# Designing a minibinder against a DUF6036 protein

The target is a DUF6036 domain-containing protein from Alphaproteobacteria.

Target sequence: MNTPPLMKREKVEHILRAAGVATGIDQFVLVGTAAIIAWRDVVPPELAMSRDIDLFAYDAPNAEQVSDLLDGVLGQASNFDASFGYYCDGVGSESALMPDDWMTRSIRFSTPSTNGVVAIVPEPNDIAISKLHAWRPKDIDWLRAAVGAAILDVDVMRSRLSAISDPRADKVILAERLDVLARPPIT

Starting binder: QYIHSKTDKRFLEKGREFVASGMKDEKLQIKVRKLAKHLDNDFLEILKGKFSPKAYNYFYKLANE

All structures and binding effects here are computed, and none is measured.

## Trial 1

The starting design receives p.Lys6Phe/p.Lys34Ala/p.Leu44Val. Lys6 grazes target Glu94, Leu44 rests on target Arg136, and Lys34, in helix 2, forms salt bridges with target Asp71 and Asp89.

Predicted affinity falls sharply, and no reliable complex emerges. Alanine cannot pair with those carboxylates, making Lys34 the likeliest loss, though its effect is not isolated.

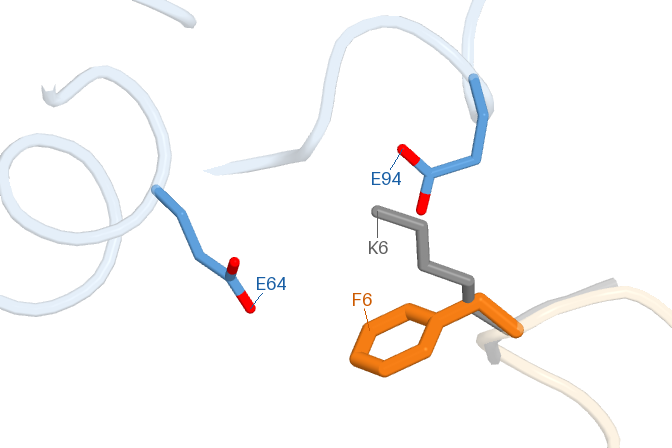
Binder p.Lys6Phe, overlaid on the earlier pose near target Glu64 and Glu94, with the old side chain gray, the new one orange and target residues blue. Throughout, dashed lines are the polar contacts of just the one model drawn; the description keeps to bonds found in a majority of the models.

## Trial 2

Next comes p.Ser5Asp/p.Lys37Gln/p.Asn41Asp. Ser5 lies against target Arg168, Lys37 bridges to target Asp52 and Asp89, and Asn41 shares a backbone hydrogen bond with target Ala134.

The variant is predicted to bind far worse and finds no convincing position. Neutral glutamine probably leaves the target's aspartates without a countercharge, although the new binder aspartates may also contribute.

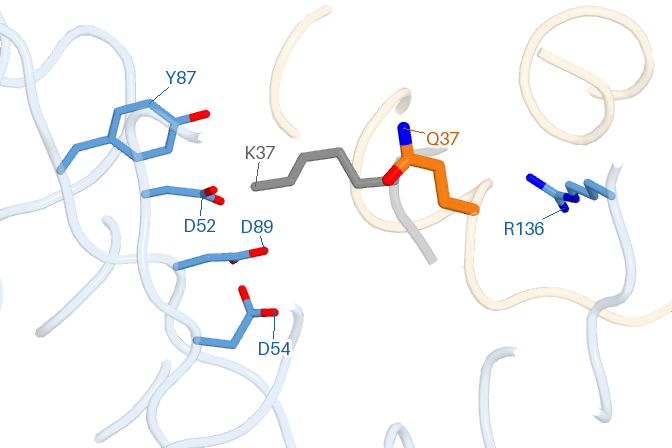
Binder p.Lys37Gln with target Asp52, Asp54, Tyr87, Asp89 and Arg136.

## Trial 3

In p.His38Arg/p.Leu39Tyr/p.Glu65Leu, the original histidine hydrogen-bonds to target Asp89, while the backbones of Leu39 and Glu65 bond to target Arg136 and Lys138, respectively.

The modelled interaction gets much weaker, with no dependable pose. Arginine might seem suited to an acidic patch, but it or the neighbouring tyrosine may fit poorly at the end of helix 2.

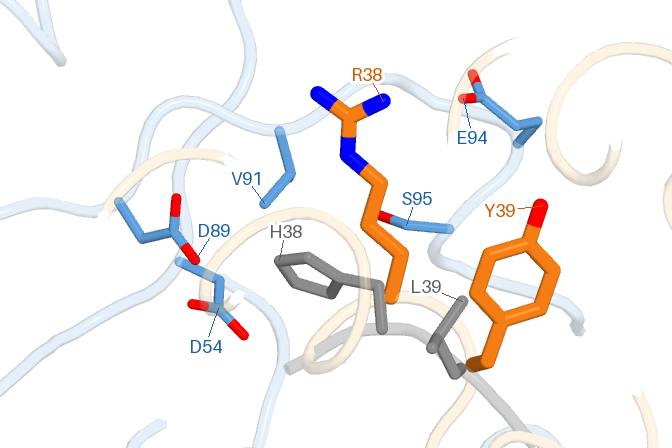
Binder p.His38Arg/p.Leu39Tyr, overlaid on the earlier pose near target Asp54, Asp89 and Val91.

## Trial 4

This trial tests p.Asp40Gly/p.Ala63Gly/p.Asn64Gln. Asp40 hydrogen-bonds to target His133 and leans on Ala134. In helix 4, the Ala63 backbone bonds to target Arg136 and Lys138, which Asn64 only brushes.

The set is predicted to be very harmful, leaving the binder's placement uncertain. Glycine keeps the backbone atoms but adds flexibility, which could loosen both the loop and the helix end.

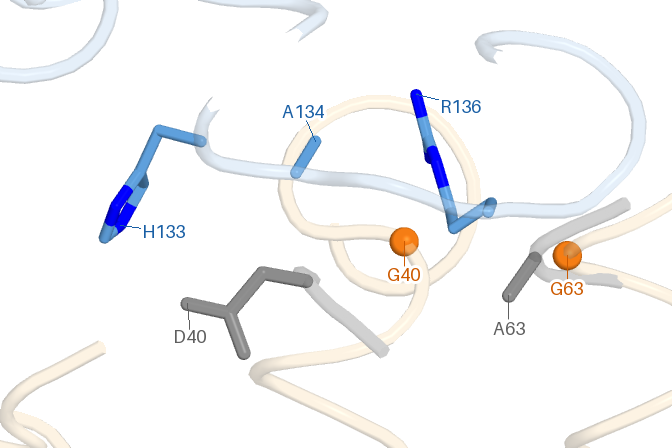
Binder p.Asp40Gly/p.Ala63Gly, overlaid on the earlier pose beside target His133, Ala134 and Arg136.

## Trial 5

With p.Ile30Tyr/p.Asp40Ile/p.Ala63Trp, the same Asp40 and Ala63 change alongside Ile30, which skims target Gln76 and Ala77.

Predicted affinity drops steeply, again without a trustworthy complex. Tryptophan may be too large where the binder's backbone approaches the target, but the other mutations cannot be excluded.

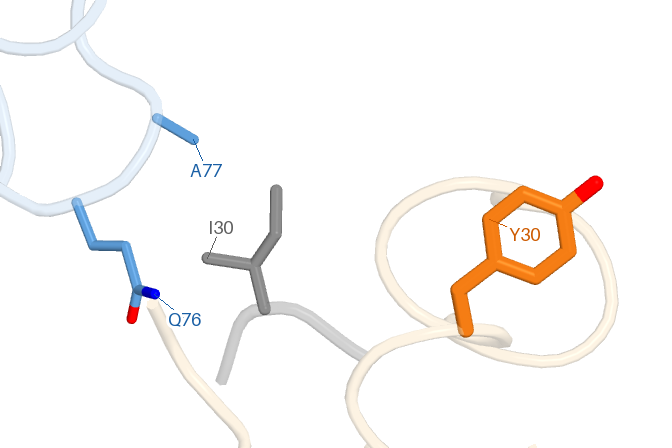
Binder p.Ile30Tyr, overlaid on the earlier pose near target Gln76 and Ala77.

## Trial 6

The mutations are p.Arg10Lys/p.Asp40Thr/p.Lys61Ser. Of the original residues, only Asp40 has steady target contacts, at His133 and Ala134.

This variant is predicted to bind better and becomes the running best. Thr40 keeps the packing on target Ala134 without the His133 hydrogen bond, so that bond appears dispensable. Lys10 just reaches target Glu64, and Ser61 makes no lasting contact. A neutral residue may suit position 40, though the credit belongs to the set.

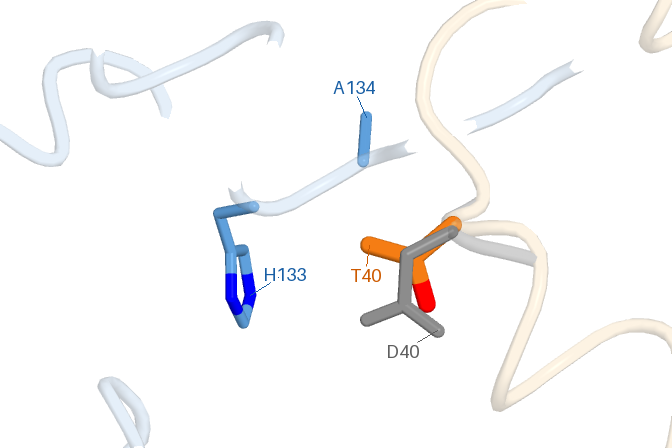
Binder p.Asp40Thr beside target His133 and Ala134.

## Trial 7

The new running best receives p.His4Met/p.Ile30Leu/p.Thr40Pro. In this design His4 and Ile30 have no consistent partners, and Thr40 rests on target Ala134.

The modelled interaction gets stronger, and all three mutations carry forward. Leu30 now packs against target Ala77, Met4 grazes target Arg168, and binder Lys34 gains contact with target Gln76. Pro40 stays on Ala134. Added nonpolar contact and a stiffer loop are both plausible explanations.

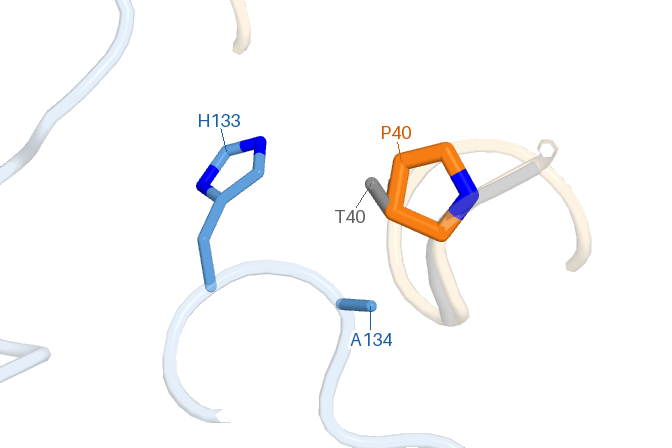
Binder p.Thr40Pro beside target His133 and Ala134.

## Trial 8

Here the combination is p.Arg33Ser/p.Leu39Asp/p.Ala63Trp. Arg33 and Leu39 lightly touch target Gln76 and Arg136, respectively, and the Ala63 backbone bonds to target Lys138.

Against the running best, this is predicted to be severely harmful, and no credible pose forms. Tryptophan at 63 is again suspect, while losing Leu39 could disturb the binder's own packing.

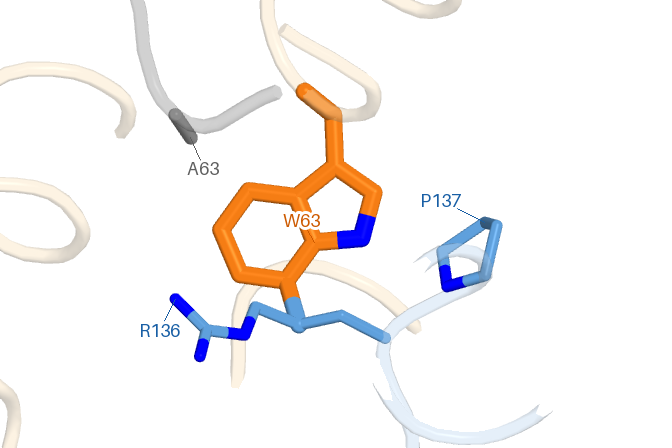
Binder p.Ala63Trp near target Arg136 and Pro137.

## Trial 9

The set p.Ile3Leu/p.Leu30Phe/p.Arg33Tyr replaces side chains that sit on target Pro167 and Arg168 (Ile3), pack against Ala77 (Leu30) and brush Gln76 (Arg33).

Predicted affinity falls. Leu3 preserves its contacts and Tyr33 hydrogen-bonds to target Gln76, but Phe30 gives up Ala77, and binder Lys34 no longer packs on Gln76. The aromatic rings may displace better-fitting contacts along helix 2.

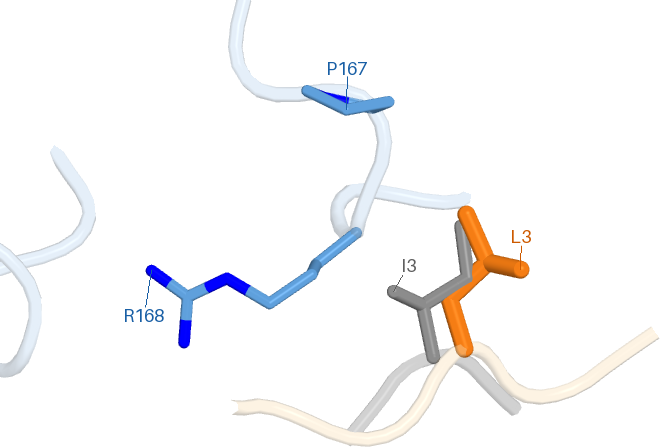
Binder p.Ile3Leu with target Pro167 and Arg168.

## Trial 10

In p.Ile3Gln/p.Thr7His/p.Arg33Tyr, Ile3 and Arg33 change together with Thr7, a helix 1 residue that hydrogen-bonds to target Glu94 through both backbone and side chain.

The design is predicted to bind much worse. Gln3 bonds to the backbone of target Pro167 but loses Arg168, and His7 hardly reaches Glu94. Tyr33 behaves as in the previous trial, so the larger drop probably reflects position 3 or 7.

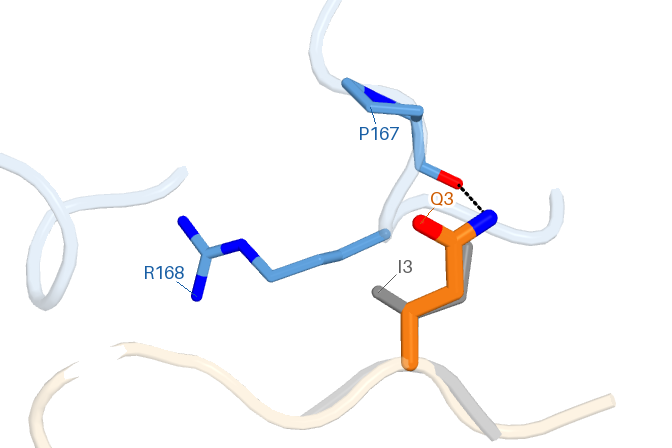
Binder p.Ile3Gln with target Pro167 and Arg168.

## Trial 11

The mutations p.Glu26Lys/p.Pro53Lys/p.Asn57Glu affect residues in helices 2 and 4 that have no stable target contact.

Together they are predicted to be harmless, but with no gain the running best stands. The replacements also stay clear of the target, which likely explains why charge changes matter so little here.

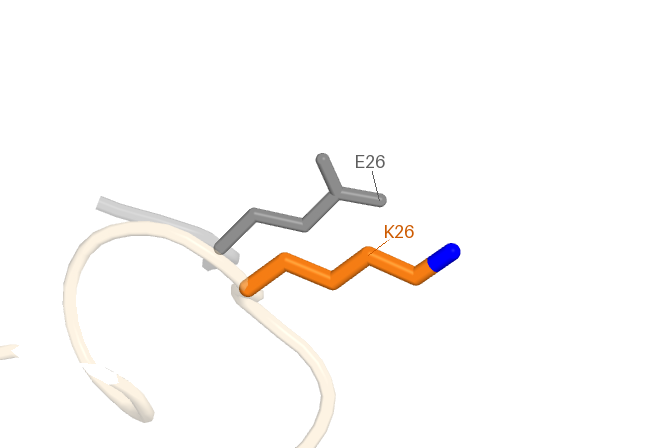
Binder p.Glu26Lys, with no target residue close enough to draw.

## Trial 12

Next is p.Arg33Trp/p.Lys37Glu/p.Leu39Arg. Arg33 and Leu39 make only glancing contacts, whereas Lys37 pairs with target Asp52 and Asp89 and hydrogen-bonds to Tyr87.

The modelled interaction weakens drastically, and the complex cannot be placed with confidence. Glutamate would bring negative charge into an acidic site, the most obvious of several possible causes.

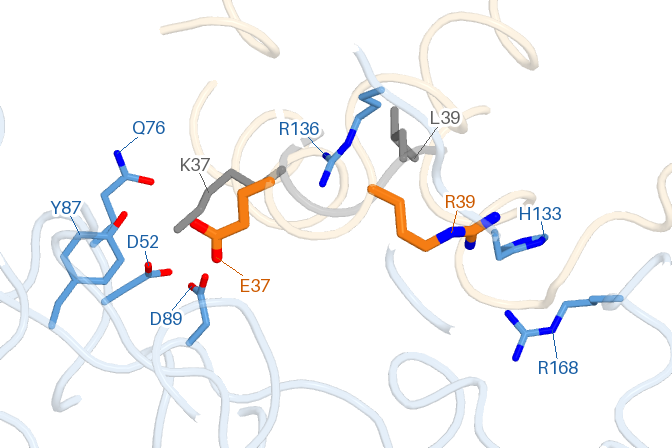
Binder p.Lys37Glu/p.Leu39Arg, overlaid on the earlier pose near target Asp52, Tyr87, Asp89 and Arg136.

## Trial 13

The trial combines p.Arg33Ile/p.Ala63Arg/p.Asn64Met. Arg33 skims target Gln76, the Ala63 backbone bonds to target Lys138, and Asn64 lies loosely along target Arg136 to Lys138.

Predicted affinity falls a long way. Ile33 still skims Gln76, but Arg63 loses the backbone bond and only grazes target Pro137, while Met64 has no steady partner. A long cationic side chain may keep the helix end away from this basic segment.

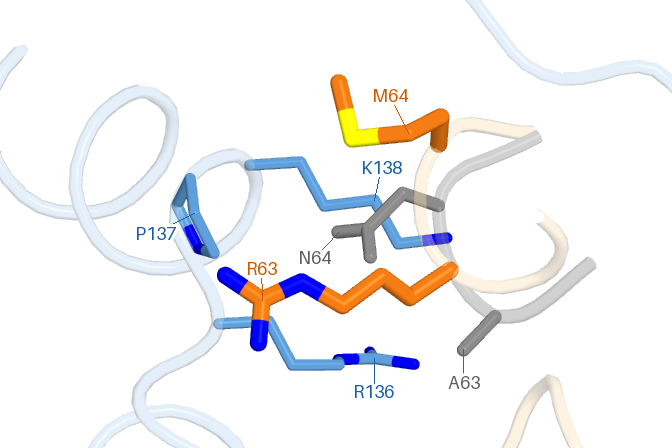
Binder p.Ala63Arg/p.Asn64Met near target Arg136, Pro137 and Lys138.

## Trial 14

With p.Ala36Gln/p.His38Tyr/p.Glu65Gln, the original contacts are all faint: Ala36 with target Arg136, His38 around target Asp54, Asp89 and Val91, and Glu65 with target Lys138.

The variant is predicted to bind far worse. Yet Tyr38 hydrogen-bonds to Asp54 and Asp89 and packs on Val91, and the Gln36 backbone bonds to Arg136. Gln65 loses its contact, and binder Lys34 trades packing on target Gln76 for a bond to the target's Gly90 backbone. These changes do not readily explain so large a drop.

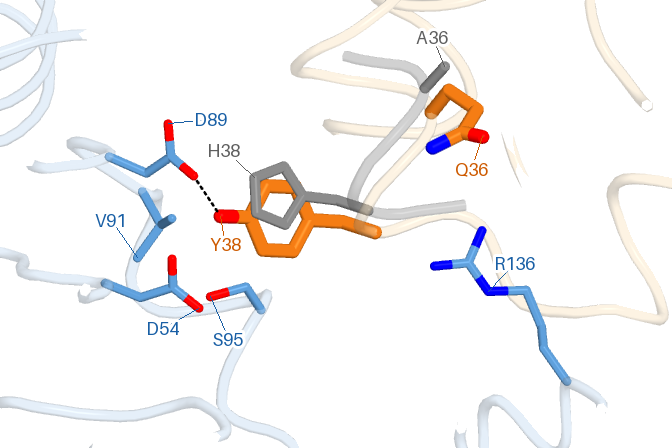
Binder p.His38Tyr/p.Ala36Gln with target Asp54, Asp89, Val91 and Arg136.

## Trial 15

In p.Thr7Lys/p.Lys37Asp/p.Tyr60Trp, the starting points are Thr7 bonded to target Glu94, Lys37 paired with target Asp52 and Asp89, and Tyr60 brushing target Pro137.

The combination is predicted to be strongly harmful. Asp37 finds a salt bridge with target Lys138 but sits close to both aspartates, where repulsion is likely. Lys7 loses the Glu94 hydrogen bonds despite its complementary charge, and Trp60 adds no new contact.

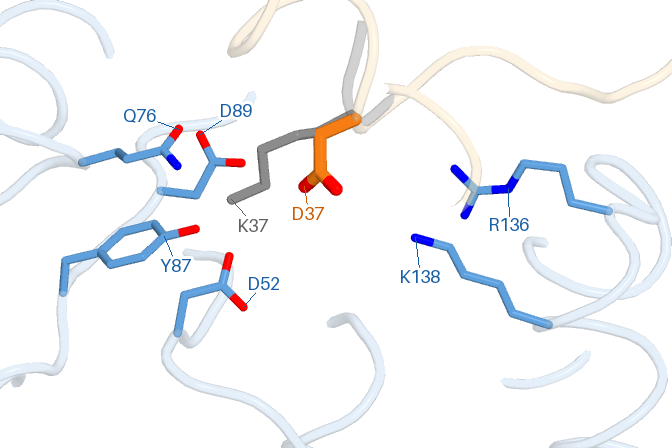
Binder p.Lys37Asp among target Asp52, Tyr87, Asp89 and Lys138.

## Trial 16

The mutations are p.Lys6Tyr/p.Thr7Val/p.Lys37Ile. Lys6 and Thr7 both hold target Glu94, and Lys37 occupies the site formed by target Asp52, Tyr87 and Asp89.

The modelled interaction gets far weaker, with no reliable pose. Valine lacks threonine's hydroxyl and isoleucine lacks lysine's charge, so both polar anchors are probably compromised.

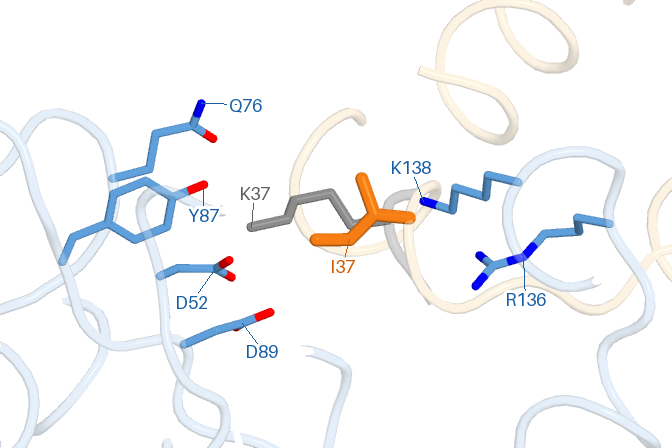
Binder p.Lys37Ile among target Asp52, Tyr87 and Asp89.

## What the target wants

The overall best comes from trial 7 and carries p.His4Met/p.Arg10Lys/p.Ile30Leu/p.Asp40Pro/p.Lys61Ser. It is predicted to bind far better than the start, with a confidently modelled interface.

Final binder: QYIMSKTDKKFLEKGREFVASGMKDEKLQLKVRKLAKHLPNDFLEILKGKFSPKAYNYFYSLANE

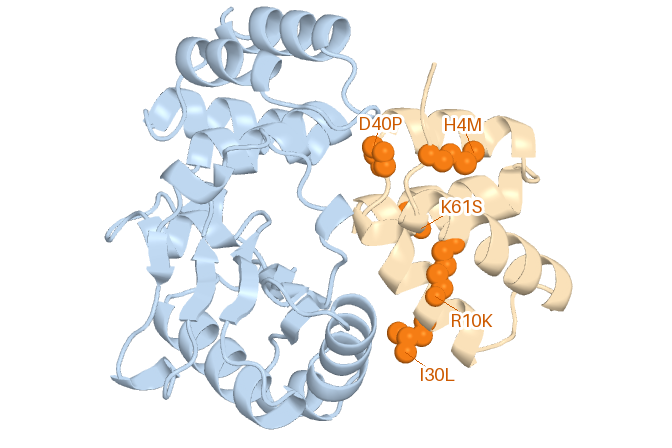
The final complex, with the target pale blue, the binder pale orange and the side chains that differ from the start as orange spheres.

The predictions favor positive charge on helix 2, with Lys37 facing target Asp52, Asp89 and Tyr87, and Lys34 facing target Asp71. Every variant replacing either lysine does much worse, though always alongside other mutations.

Around that centre, they favor a small hydroxyl side chain at binder position 7, working with the Lys6 backbone to hold target Glu94. Aliphatic side chains suit position 3, on target Pro167 and Arg168, and position 30, on target Ala77. Pro40 and Asn41 meet target Ala134, Asp42 pairs with target Arg177, and alanine at 63 appears to let the backbone reach target Lys138.

The predictions argue against neutral or acidic residues at binder position 37, glycine or bulk at 63, and aromatics at 30. His38 and Leu39 also seem best kept, despite their light contacts. Positions 26, 53 and 57 appear tolerant, while extra hydrogen bonds alone do not guarantee better predicted binding.